Biochemist: A tryptophan in a loop of the target, the energy transducer TonB from Bacteroidales, meets several side chains of this 80-residue minibinder.

The target sequence is: MPALMKWLSTNLKYPEEAAKNDVQGRVVVKFIVDKDGSVRDATVVKGVDKELDKEAIRLVMSMPKWVPAKVNEQVVASYFNLPVTFKITAPENESTTTKQ

The starting binder is: SNIKVYISRPEGSKHVAANVVIDGKYSLNIYEDENGEYEIFLFDKDDEEIIEDYSEEDSRLFRKYAMMAMKEFRKELKNQ

Structural biologist: That is TonB's W66, contacted by binder residues S8, P10, E11 and A17. All structures here, and whether binding rises or falls, come from computation without experimental confirmation.

Biochemist: Binder E39, on strand 4, only grazes target M5. What does E39D do?

Structural biologist: Predicted affinity is about the same. The shorter acid still grazes M5, so length seems unimportant here.

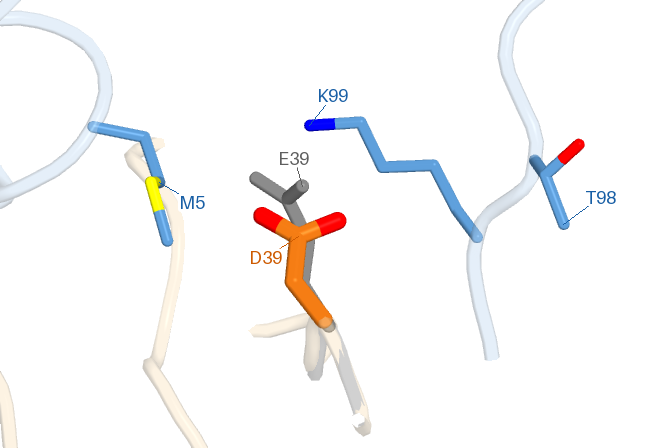
E39D near target M5, T98 and K99, with the old side chain gray, the new one orange and target residues blue. Each close-up shows one of several predicted models, with close polar atoms joined by dashes; the text counts only contacts that most of the models share.

Biochemist: Y31, on binder strand 3, rests against target L4, M5 and L82 and hydrogen-bonds to the backbone of N81. What about Y31F?

Structural biologist: The modelled interface holds steady. Phenylalanine loses the hydrogen bond, keeps the three hydrophobic partners and adds target F80. The hydroxyl appears dispensable when the ring remains.

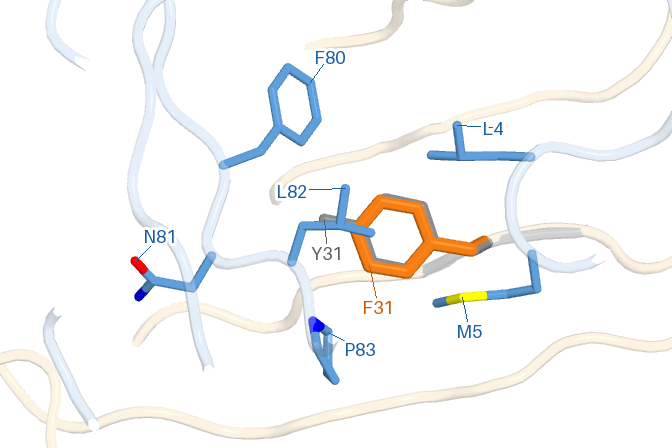
Y31F with target L4, M5 and F80 through P83.

Biochemist: And Y31S, which puts a small polar side chain against those leucines and the methionine?

Structural biologist: That is expected to reduce affinity sharply. Serine touches only M5, and is probably too short to cover the hydrophobic patch or reach N81.

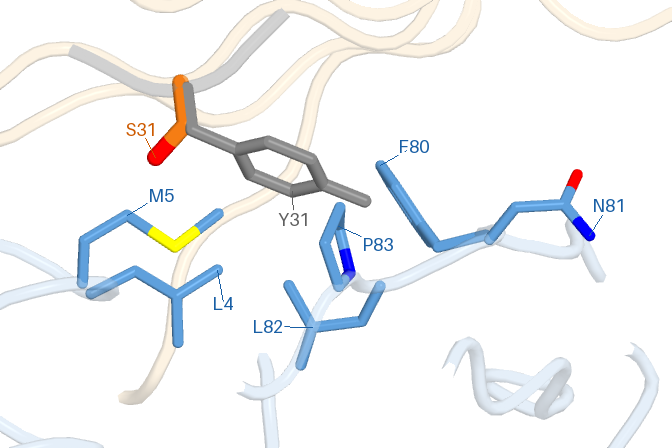
Y31S beside target L4, M5, N81 and L82.

Biochemist: D33, on the same binder strand, brushes target A3. How does D33E fare?

Structural biologist: No real change is predicted. Glutamate also just brushes A3, its extra carbon apparently finding nothing useful.

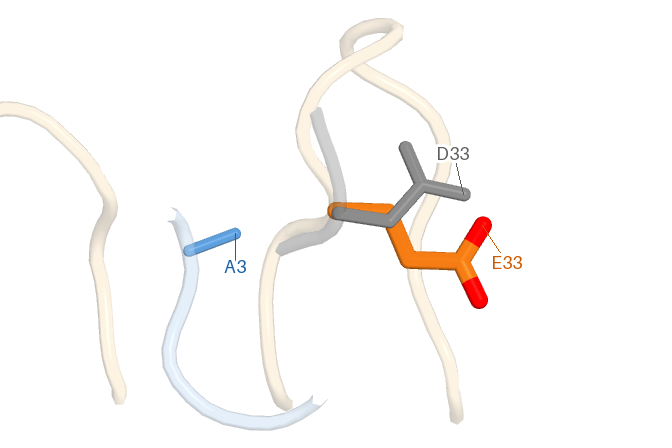
D33E next to target A3.

Biochemist: Y31M offers a flexible hydrophobic chain where the ring meets target L4, M5, N81 and L82. What happens?

Structural biologist: The modelled interface deteriorates. Methionine retains L4, M5 and L82 but loses the hydrogen bond, and binder F41 loses contact with M5. Since phenylalanine manages without that bond, the missing ring is the likelier cause.

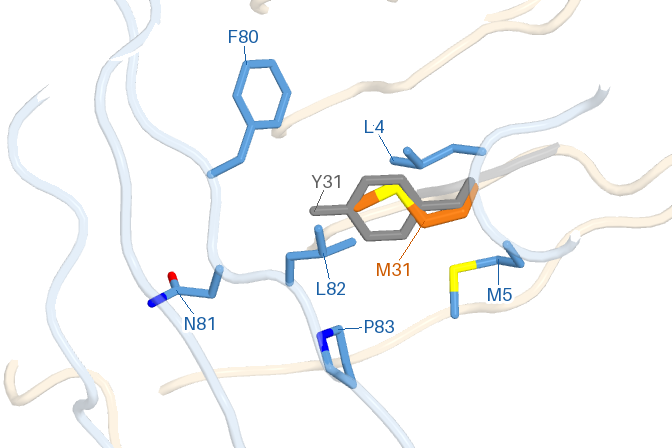
Y31M among target L4, M5, F80 and L82.

Biochemist: Binder S27, also on strand 3, lightly touches target Y79 and N81. What comes of S27A?

Structural biologist: This mutant is predicted to match the parent sequence. Alanine keeps a faint contact with Y79, suggesting that the serine hydroxyl contributes little.

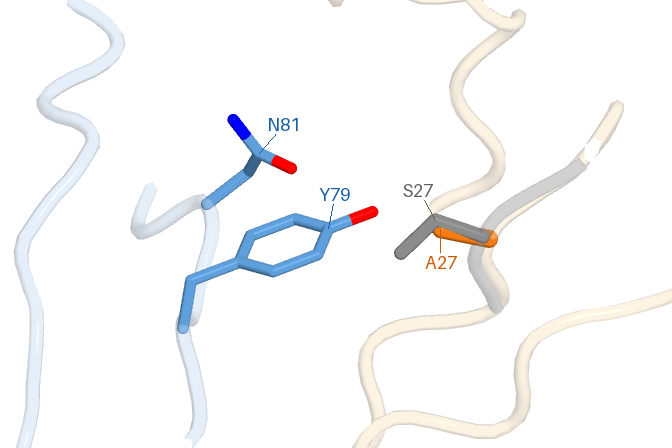
S27A near target Y79 and N81.

Biochemist: I51, in a binder loop, has no lasting contact with TonB. What about I51N?

Structural biologist: Expected affinity hardly moves. Asparagine skims target R26, probably too lightly to matter.

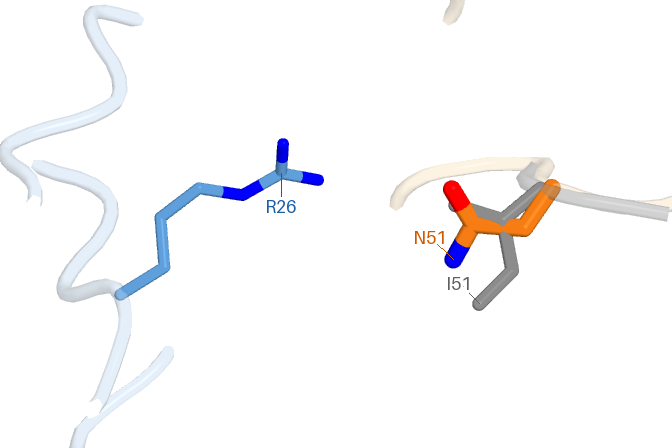
I51N with target R26.

Biochemist: P10, in the loop after binder strand 1, lies against target M1 and W66. What does P10V do?

Structural biologist: It is expected to enhance affinity, and this mutant becomes the parent sequence. Valine keeps both partners and adds target P64, while the packing of binder E11 shifts from K65 and W66 to V67. The branched side chain may fit this nonpolar patch better, or removing proline's constraint may let the loop settle.

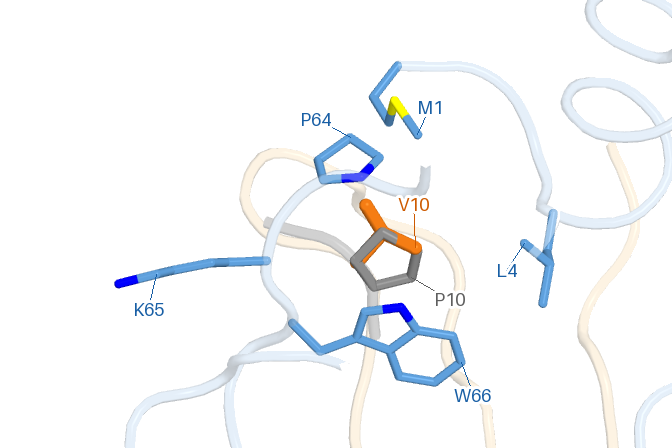
P10V with target M1, L4, P64, K65 and W66.

Biochemist: On binder strand 2, N19 hydrogen-bonds to the backbone of target Y79 and contacts F80. And N19S?

Structural biologist: The modelled interface improves, so the parent sequence now carries P10V+N19S. Serine preserves both interactions, and binder Y31 gains contact with F80. A smaller residue making the same bond plausibly lets the surfaces fit more closely.

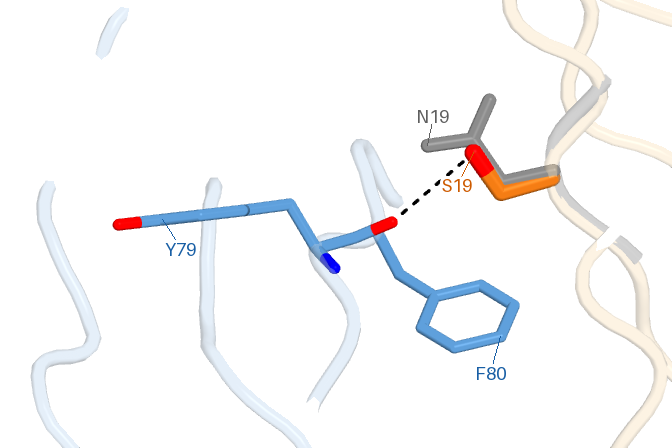
N19S beside target Y79 and F80.

Biochemist: In this parent sequence, binder S27 just grazes target N81. How about S27D?

Structural biologist: A large loss of affinity is predicted. Aspartate makes no persistent target contact, and binder S19 loses its hydrogen bond to Y79. Alanine is tolerated here, albeit in the starting sequence, so added charge or bulk probably disturbs the neighboring bond.

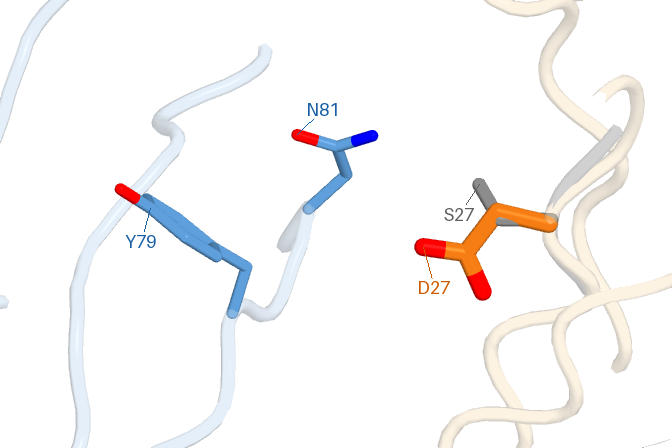
S27D near target Y79 and N81.

Biochemist: F41, on binder strand 4, now contacts target M5, R26 and P83. What does F41Y change?

Structural biologist: The modelled interface is no better or worse. Tyrosine keeps M5 and P83 but loses R26, which suggests the two nonpolar contacts matter more.

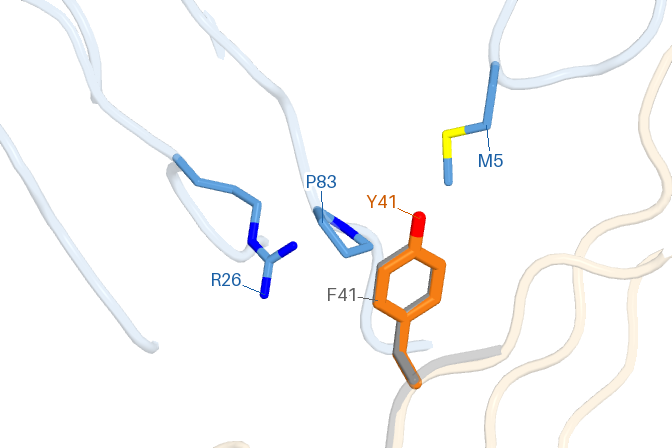
F41Y with target M5, R26 and P83.

Biochemist: Binder loop residue E34 sits against target P2, A3 and K6 and hydrogen-bonds to the A3 backbone. What about E34S?

Structural biologist: Affinity is expected to stay about level, although serine retains only a glancing contact with A3. The contacts alone don't explain that tolerance.

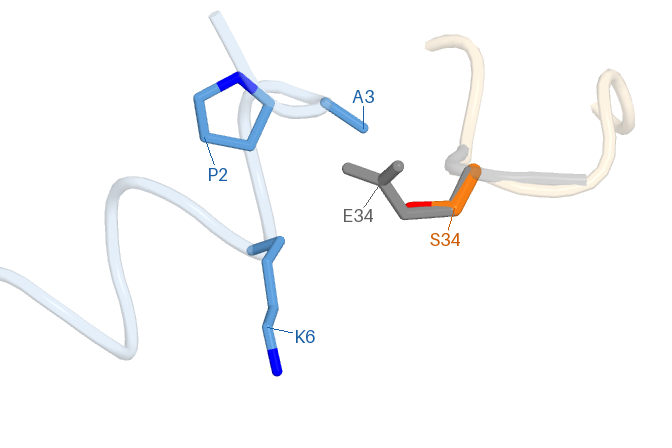
E34S near target P2, A3 and K6.

Biochemist: Binder Y31 now touches target L4, M5, F80 and L82, and still bonds to N81. How does Y31L compare?

Structural biologist: The modelled interface deteriorates badly. Leucine reaches only L4 and M5; binder N29 also loses its packing with N81, and F41 with M5. Hydrophobicity alone seems insufficient, as a short branched chain may not span the patch like a ring.

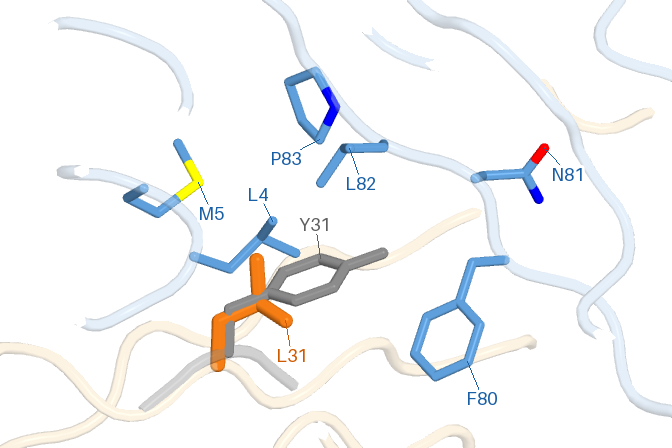
Y31L among target L4, M5, F80 and L82.

Biochemist: And Y31D, placing an acid among those same target residues?

Structural biologist: Predicted affinity falls steeply. Aspartate touches only M5, and a new contact between binder D47 and target N81 does not compensate. The likely costs are lost packing and a charge against a nonpolar surface.

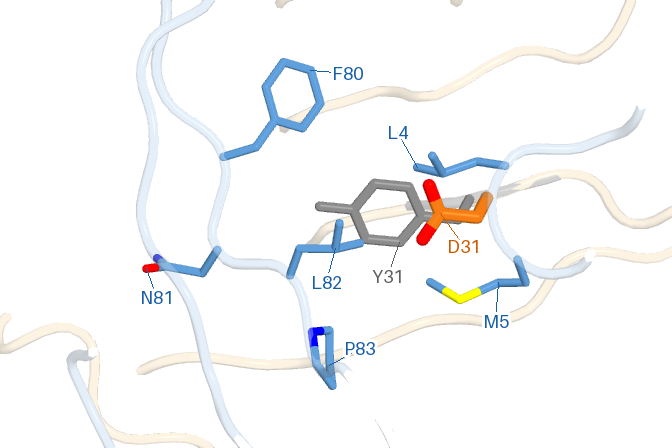
Y31D beside target L4, M5, N81 and L82.

Biochemist: E39S removes the charge from the binder residue that grazes target M5. What follows?

Structural biologist: The prediction is essentially unchanged. Serine has no consistent target contact, so this position seems to need neither length nor charge.

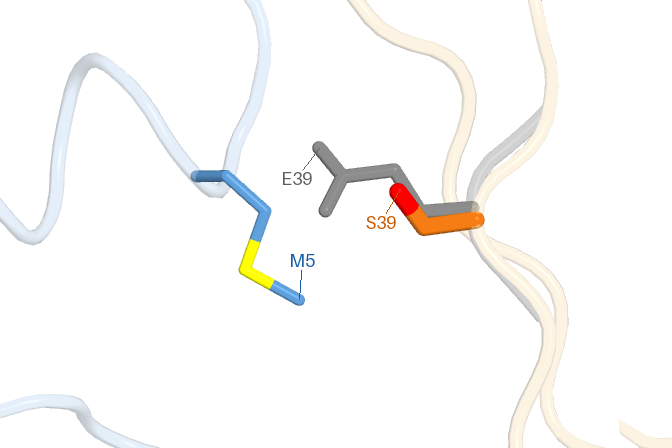
E39S near target M5.

Biochemist: I7, on binder strand 1, skims target P68, A69 and K70. What about I7V?

Structural biologist: Modelled affinity stays much the same. Valine skims the same three residues, so the missing carbon probably contributes little.

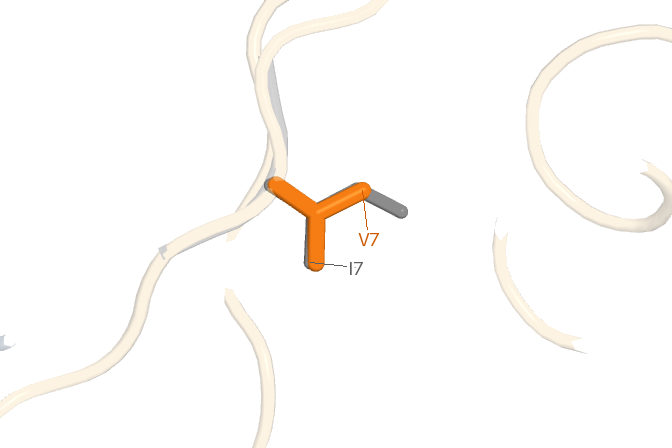
I7V, with no target residue close enough to be drawn.

Biochemist: Which design comes out best overall?

Structural biologist: P10V+N19S, which is expected to enhance affinity greatly over the start and has a confidently predicted interface.

Its sequence is: SNIKVYISRVEGSKHVAASVVIDGKYSLNIYEDENGEYEIFLFDKDDEEIIEDYSEEDSRLFRKYAMMAMKEFRKELKNQ

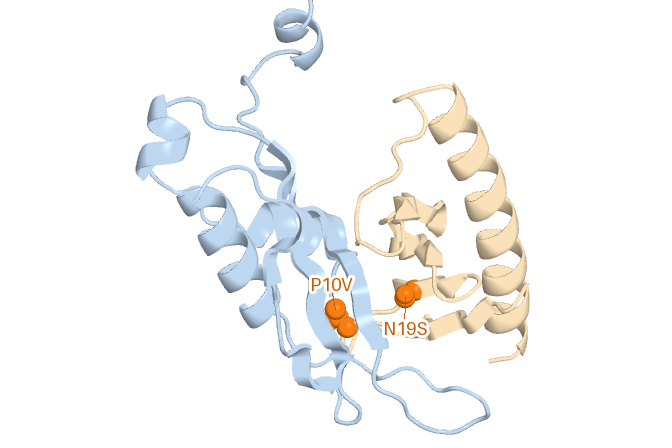
The final complex, with TonB pale blue, the binder pale orange and the side chains changed by P10V+N19S as orange spheres.

Biochemist: So what does this target want from a binder?

Structural biologist: The predictions favor an aromatic ring at binder position 31, covering target L4, M5, F80 and L82. Tyrosine or phenylalanine serves, as either does at 41 against target M5 and P83. They prefer valine to proline at binder position 10, beside target M1, P64 and W66, and serine to asparagine at 19, bonding to the Y79 backbone.

Other modelled contacts go untested by replacement. Binder R9 and E11 form backbone hydrogen bonds with target V67 and K65, binder Y6 and F43 add aromatic packing, and binder D47 and E49 form salt bridges with target K30 and R26.

Binder positions 7, 33, 34, 39 and 51 tolerate the replacements tried. The predictions argue for keeping 27 small and uncharged, avoiding aspartate there, and against giving up the ring at 31, even for another hydrophobic side chain.